Scientist: A proline, its rigid ring set in a loop between a histidine and a valine, marks a patch on our target, a HicA-family toxin component of a toxin-antitoxin system from Bacillota. The target sequence is MLEGTIFMKSYSSRELLEILKKDGWYEVHCTGDHHQYKHPVKKGRVTLTHPRKDVPEGTARNILKQAGIDVRD

The starting binder is a nanobody, numbered sequentially along its chain: QVQLVESGGGVVQTGDSLMLSCTVSGHISNLIFMGWFRQTPRKQREFVAAINVIAGTTIYGNSVKGRFTVSRDNAKNMVYLRMNSLKPEDTAVYFCAVIIVGRSDDGEREDFKYWGQGTQVTVSS

The predicted pose of the binder on its target:
């Protein structure tokens, strides 16, 4: 039953990266698949494992929350 | 070595518009952000606006959103700040800023921030 089984919306790491870049995040460090980003205004760093075909919704939400990006839309 | 020269500051009236310019020169091949900050004597430096050179997107501080516009001249490596509907609260020294990503001695990527000397904007009642 597909409508009773929630088909979770997932992002690719590429989709998440595009969202981060549009918000102003830029890469400052990369170790293996772990890319670290900074923002000219926002404090802290965001780490994205890339490439990944599917990033679980919870993980994607946490990345966007760390980046201070509104996820309602 | 990167040099930033601001211009366009001055004294204006409440409600006026003003445009600031910044020319960026030197070793700028890895430039990723150009933007503006401002400083009053009693407050910490406040972010105003920036443009991502790679993505072309713009970012604004909450206090200026809707009134200020940042833009860039790609051919001349200039960044502009158009300030509309100016208020006395906008009175500050405005600093041009850029971010360049280069490589450290280890070969790892590092960001470098550069600042201009600032230009005074004064908004009277």
């Amino acid at each position: 039953m597909l409508e009773g089984t929630i088909f979770m919306k997932s992002y690719s790491s590429r989709e998440l990266l595009e969202i981060l870049k549009k918000d102003g995040w830029y890469e400052v460090h990369c170790t293996g698949d772990h890319h670290q980003y900074k923002h000219p205004v926002k404090k802290g760093r965001v780490t994205l494992t890339h490439p990944r075909k599917d990033v679980p919704e919870g993980t994607a939400r946490n990345i966007l929350k760390q980046a201070g990006i509104d996820v309602r839309d | 070595q990167v040099q930033l020269v601001e211009s366009g500051g001055g004294v204006v009236q409440t409600g006026d518009s003003l445009m600031l310019s910044c020319t960026v020169s030197g070793h700028i091949s890895n430039l990723i952000f150009m933007g503006w900050f401002r400083q009053t004597p009693r407050k910490q430096r406040e972010f105003v606006a920036a443009i991502n050179v790679i993505a072309g997107t713009t970012i604004y501080g909450n206090s200026v959103k809707g009134r200020f516009t940042v833009s860039r001249d790609n051919a001349k490596n200039m960044v502009y700040l158009r300030m509309n509907s100016l208020k006395p609260e906008d009175t500050a020294v405005y600093f041009c800023a850029v971010i360049i990503v280069g490589r450290s001695d280890d070969g790892e990527r590092e960001d470098f921030k550069y600042w201009g000397q600032g230009t005074q904007v004064t908004v009277s009642s």

Colleague: Every structure and outcome here is computed, and none is measured. The predictions cannot place the starting nanobody on the target with confidence.

Scientist: What happens with the binder edits Ile59→Thr in CDR2 and Arg109→Ser and Asp111→Gly in CDR3?

Colleague: Together they are predicted to be harmful. They shrink three side chains and remove two charges, but the binder's placement stays uncertain, so no contact or single edit can be blamed. We keep the starting design.

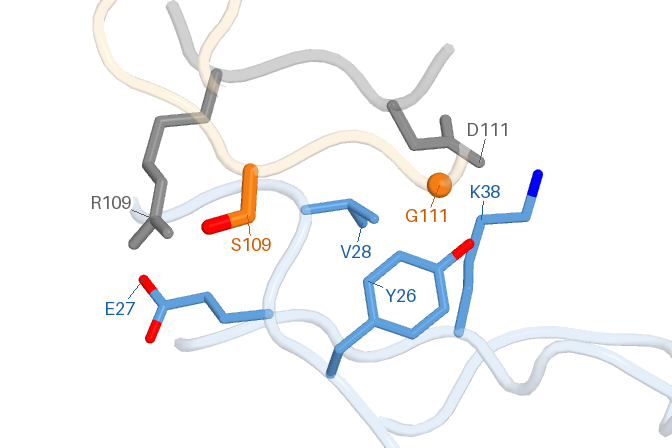
Asp111→Gly and Arg109→Ser with target Tyr26, Glu27, Val28 and Lys38, showing old side chains in gray, new ones in orange and target residues in blue. These views use one predicted model apiece and draw its polar contacts as dashes; the description keeps to bonds found in a majority of the models.

Scientist: And Asp111→Trp alone?

Colleague: That is predicted to be harmful too. A large aromatic replaces a small acid, with no dependable binding geometry before or after to explain the result.

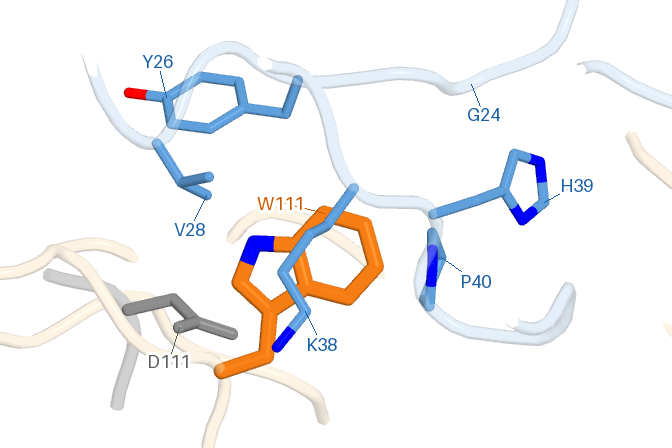
Asp111→Trp with target residues including Tyr26, Lys38 and Pro40.

Scientist: What about Ile32→Pro, in CDR1?

Colleague: The prediction is harmful, so the starting design stays. Proline restricts the backbone and removes an amide hydrogen, but the complex is too uncertain to say whether either matters.

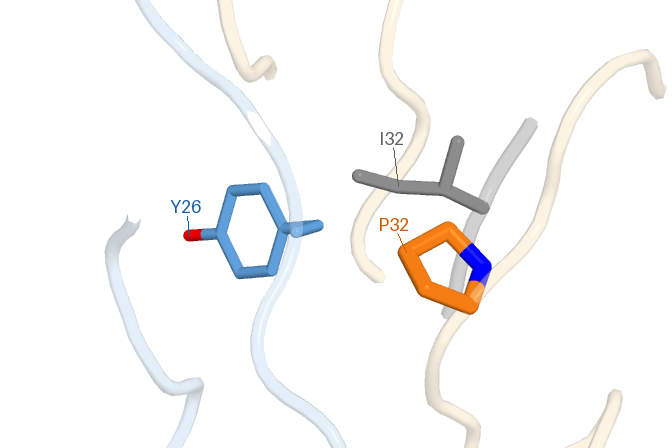
Ile32→Pro with target Tyr26.

Scientist: Next door in CDR1, how does Phe33→Ser fare?

Colleague: It is predicted to be harmful and is dropped. An aromatic ring gives way to a small polar group, and again there are no trustworthy contacts to compare.

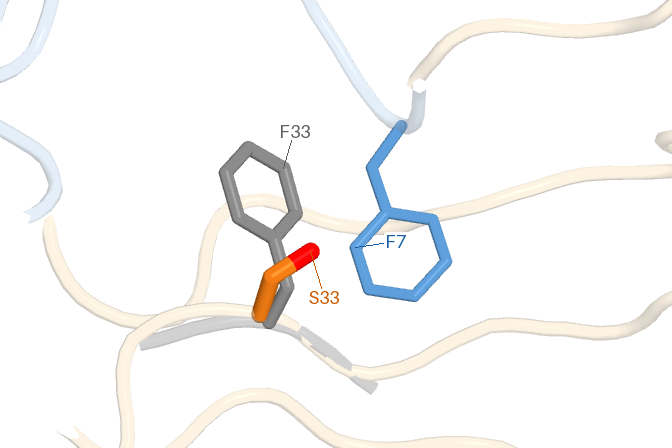
Phe33→Ser with target Phe7, the old binder laid onto the new pose.

Scientist: And Phe33→Tyr?

Colleague: This edit is predicted to be helpful and gives the best design so far. The binder now has a credible placement. Its Tyr33 hydrogen-bonds to the backbone of target Gly24 and rests against Gly24, Tyr26 and Pro40. Phenylalanine has the ring without the hydroxyl, and serine a hydroxyl without the ring or reach, so I infer that this spot favors having both.

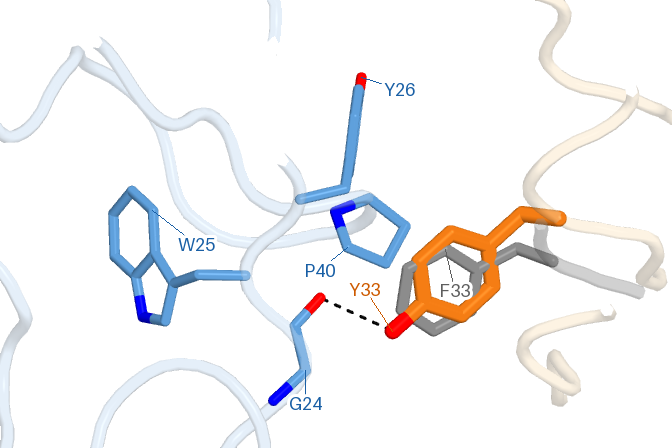
Phe33→Tyr with target Gly24, Trp25, Tyr26 and Pro40.

Scientist: With Tyr33 in place, what does Ala55→Asp do in CDR2?

Colleague: It is predicted to be helpful, and we carry it forward. The alanine makes no consistent contact, while the aspartate just grazes Lys21 on a target helix. Opposite charges may attract there, though so faint a contact explains little.

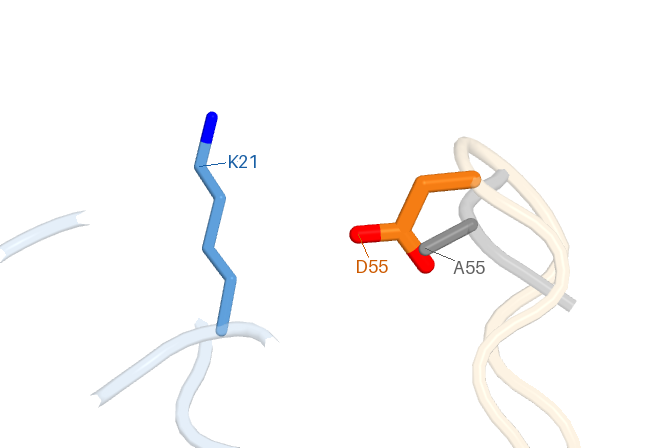
Ala55→Asp with target Lys21.

Scientist: How about Phe112→Trp in CDR3?

Colleague: Helpful, by the prediction, so it joins the best design so far. Phe112 has no lasting hold on the target, whereas Trp112 lies against target Pro40 and hydrogen-bonds to its backbone. Tryptophan offers a broad face for the proline ring and an NH donor that phenylalanine lacks. That seems to outweigh the losses elsewhere: binder Arg109 gives up a hydrogen bond to the backbone of target Val28, and binder Asp111 stops bonding to and leaning on target Tyr26.

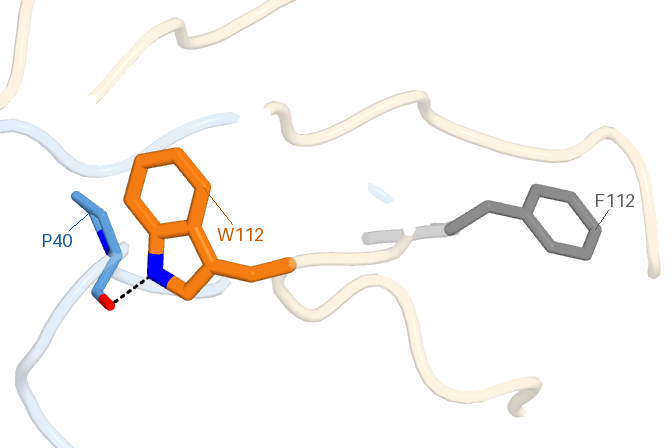
Phe112→Trp with target Pro40, the old binder laid onto the new pose.

Scientist: Suppose we combine Tyr33→Trp, Asp105→Glu in CDR3, and Trp112→Phe.

Colleague: The combination is predicted to be very harmful and is discarded. Trp33 still meets target Gly24, Tyr26 and Pro40, but without the backbone hydrogen bond. Phe112 loses its hold on Pro40, and position 105 its faint touch on target His29. The binder shifts, with its Ile59 leaving Pro40 while its Asp111 bonds to Tyr26 and nestles against Tyr26 and Val28. Losing both backbone bonds is a plausible cause, but the edits' shares cannot be separated.

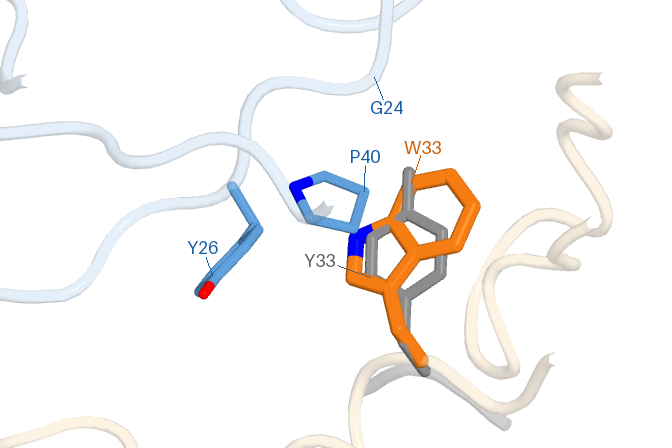
Tyr33→Trp with target Gly24, Tyr26 and Pro40.

Scientist: What is the effect of Ile99→Glu in CDR3?

Colleague: It is predicted to be strongly harmful, so Ile99 stays. The isoleucine sits against target Tyr26 and Pro40. Glutamate keeps those contacts and adds a hydrogen bond to Tyr26, while binder Ile59 gains contact with target Gly24 and His39. A charge pressed against two rings probably sheds water at a cost that the new bond cannot repay.

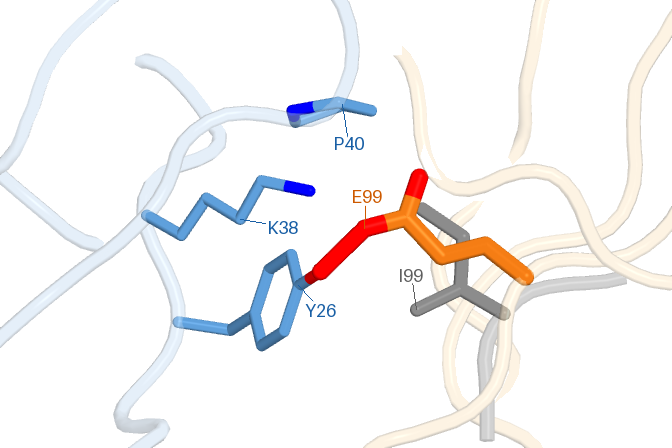
Ile99→Glu with target Tyr26, Lys38 and Pro40.

Scientist: And Asp55→Asn and Ile59→Leu, together with Glu108→Met in CDR3?

Colleague: The set is predicted to be harmless, with no clear gain, and is not kept. Asn55 grazes target Lys21 as the aspartate does. Leu59 keeps the contact with target Pro40 and extends to Gly24. Met108 brushes target Lys38 as well as Arg45, which the glutamate already skims. Neither acid looks essential, although opposing effects could cancel.

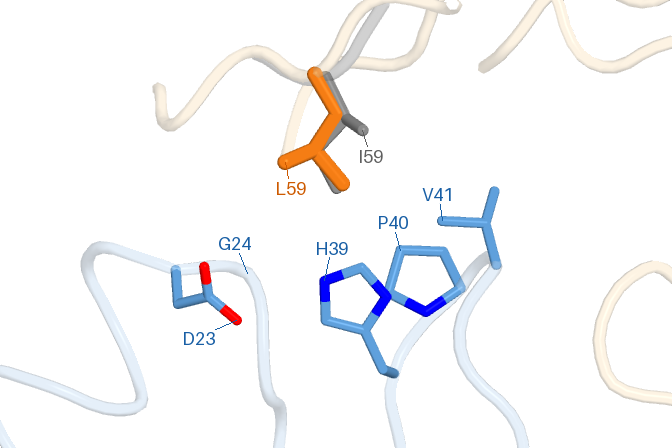
Ile59→Leu with target Asp23, Gly24, His39, Pro40 and Val41.

Scientist: What about Ile59→Phe by itself?

Colleague: That is predicted to be severely harmful, and Ile59 remains. Where isoleucine touches target Pro40, phenylalanine also presses on Asp23, Gly24 and His39. The wider contact does not itself explain the setback. My inference is that a rigid ring crowds a space that can take an aliphatic chain.

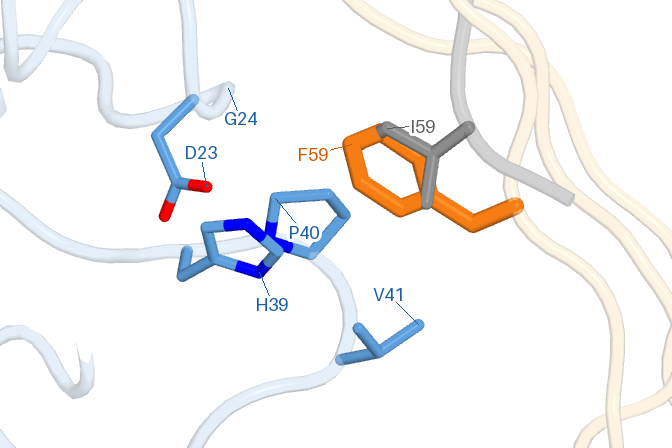
Ile59→Phe with target Asp23, Gly24, His39, Pro40 and Val41.

Scientist: Also in CDR2, how does Thr57→Ile do?

Colleague: The prediction calls it harmless, leaving the best design so far unchanged. Threonine skims target Lys21, Lys22 and Gly24, while isoleucine settles against Lys22, and binder Asp111 regains a hydrogen bond to target Tyr26. A lysine's carbon stem can accommodate a nonpolar neighbor, but here that brings no evident benefit.

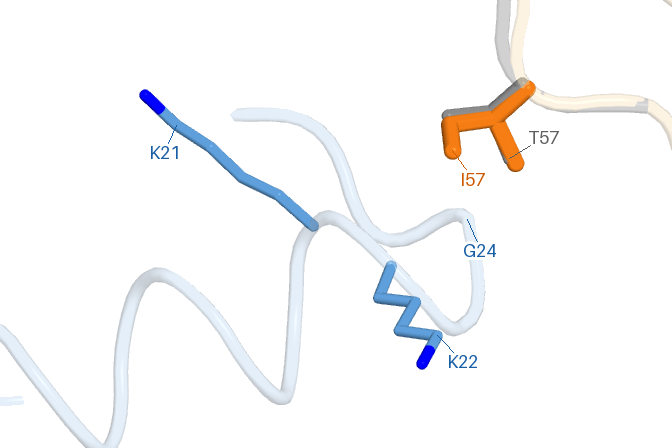
Thr57→Ile with target Lys21, Lys22 and Gly24.

Scientist: And Arg109→Trp?

Colleague: It is predicted to be harmless but no advance, so we keep arginine. A glancing contact with target Lys38 is exchanged for tryptophan lying against target Val28 and His29. Since such different side chains fare alike, this position probably contributes little.

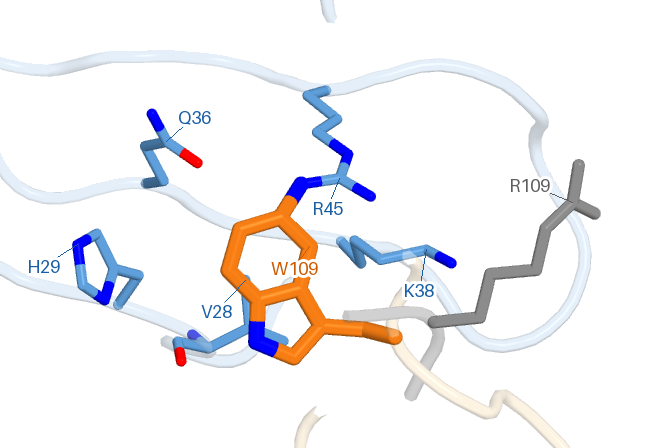
Arg109→Trp with target residues including Val28, His29 and Lys38.

Scientist: What does Asp111→Ser do?

Colleague: This too is predicted to be harmless, and it is not adopted. In the best design so far, Asp111 forms a salt bridge with target Lys38. Serine only brushes target Tyr26, Lys38 and His39. The bridge therefore seems dispensable, perhaps because water competes well for both charges.

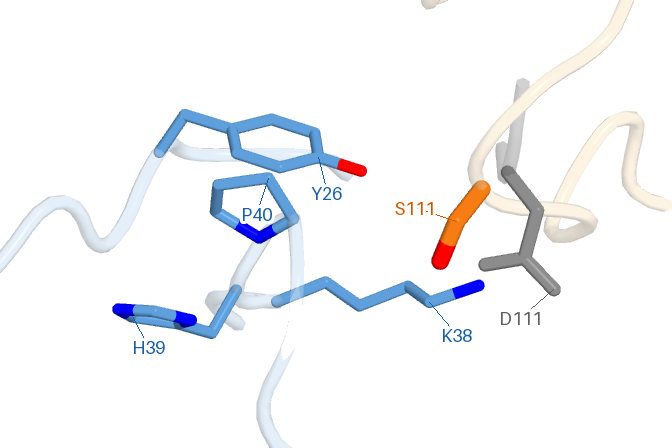
Asp111→Ser with target Tyr26, Lys38, His39 and Pro40.

Scientist: Back in CDR1, what about Tyr33→Ile?

Colleague: The edit is predicted to be very harmful, so tyrosine stays. Isoleucine still meets target Tyr26 and Pro40 but loses both the hydrogen bond and the close contact with Gly24. Taken with the phenylalanine, serine and tryptophan designs, this suggests that nonpolar bulk is not enough without a donor that reaches the glycine's backbone.

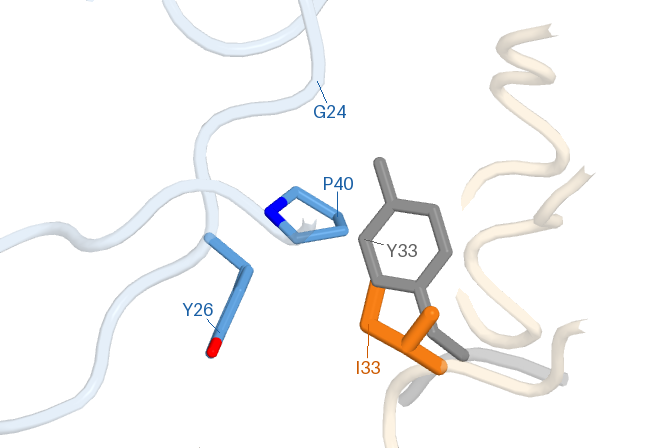
Tyr33→Ile with target Gly24, Tyr26 and Pro40.

Scientist: How do Thr57→Val, Ile59→Leu and Asp111→Pro fare together?

Colleague: They are predicted to be helpful, and all three are carried forward. Val57 skims target Lys21, Lys22 and Gly24 just as threonine does. Leu59 adds Gly24 to the contact with target Pro40. Pro111 trades the salt bridge for light touches on target Tyr26, Lys38, His39 and Pro40. Leucine may fit more snugly and proline may stiffen CDR3, but none of these edits appears alone, and Leu59 also belongs to the earlier set that brings no gain.

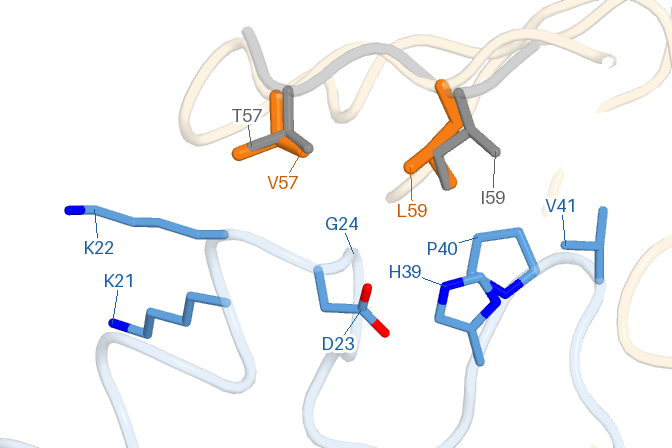
Ile59→Leu and Thr57→Val with target residues including Lys21, Lys22, Gly24 and Pro40.

Scientist: Which design is best overall?

Colleague: That one, which carries Phe33→Tyr, Ala55→Asp, Thr57→Val, Ile59→Leu, Asp111→Pro and Phe112→Trp. It is predicted to be far better than the start, with a confidently modelled interface. Its sequence is QVQLVESGGGVVQTGDSLMLSCTVSGHISNLIYMGWFRQTPRKQREFVAAINVIDGVTLYGNSVKGRFTVSRDNAKNMVYLRMNSLKPEDTAVYFCAVIIVGRSDDGEREPWKYWGQGTQVTVSS

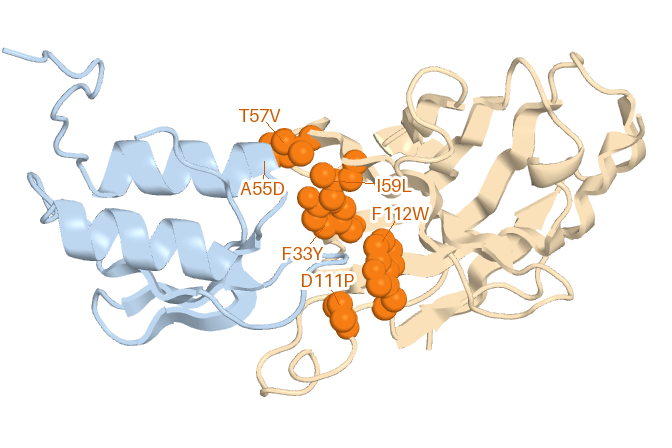
The whole final complex, with the target in pale blue, the binder in pale orange and side chains that differ from the start as orange spheres.

Scientist: So what does this target want from a binder?

Colleague: The predictions favor covering the rings of target Tyr26 and Pro40 while hydrogen-bonding to the nearby backbone. Binder Tyr33 does both, meeting the two rings and bonding to Gly24, and Trp112 covers Pro40 and bonds to its backbone. Aliphatic side chains fill in around them: Ile99 against both rings, Leu59 against Gly24 and Pro40, and Ile32 and Val101 against Tyr26. Framework Phe47 rests on target Val41, and the backbones of binder Gly107 and Glu108 hydrogen-bond to target Lys38.

Binder positions 57, 109 and 111 look more tolerant once the binder is seated, and aspartate is favored over alanine at 55. The predictions argue against giving up tyrosine at 33 or tryptophan at 112, putting an acid at 99, or placing a bulky ring at 59. Extra contacts alone do not make a better predicted binder here, and the fit of each side chain appears to matter more.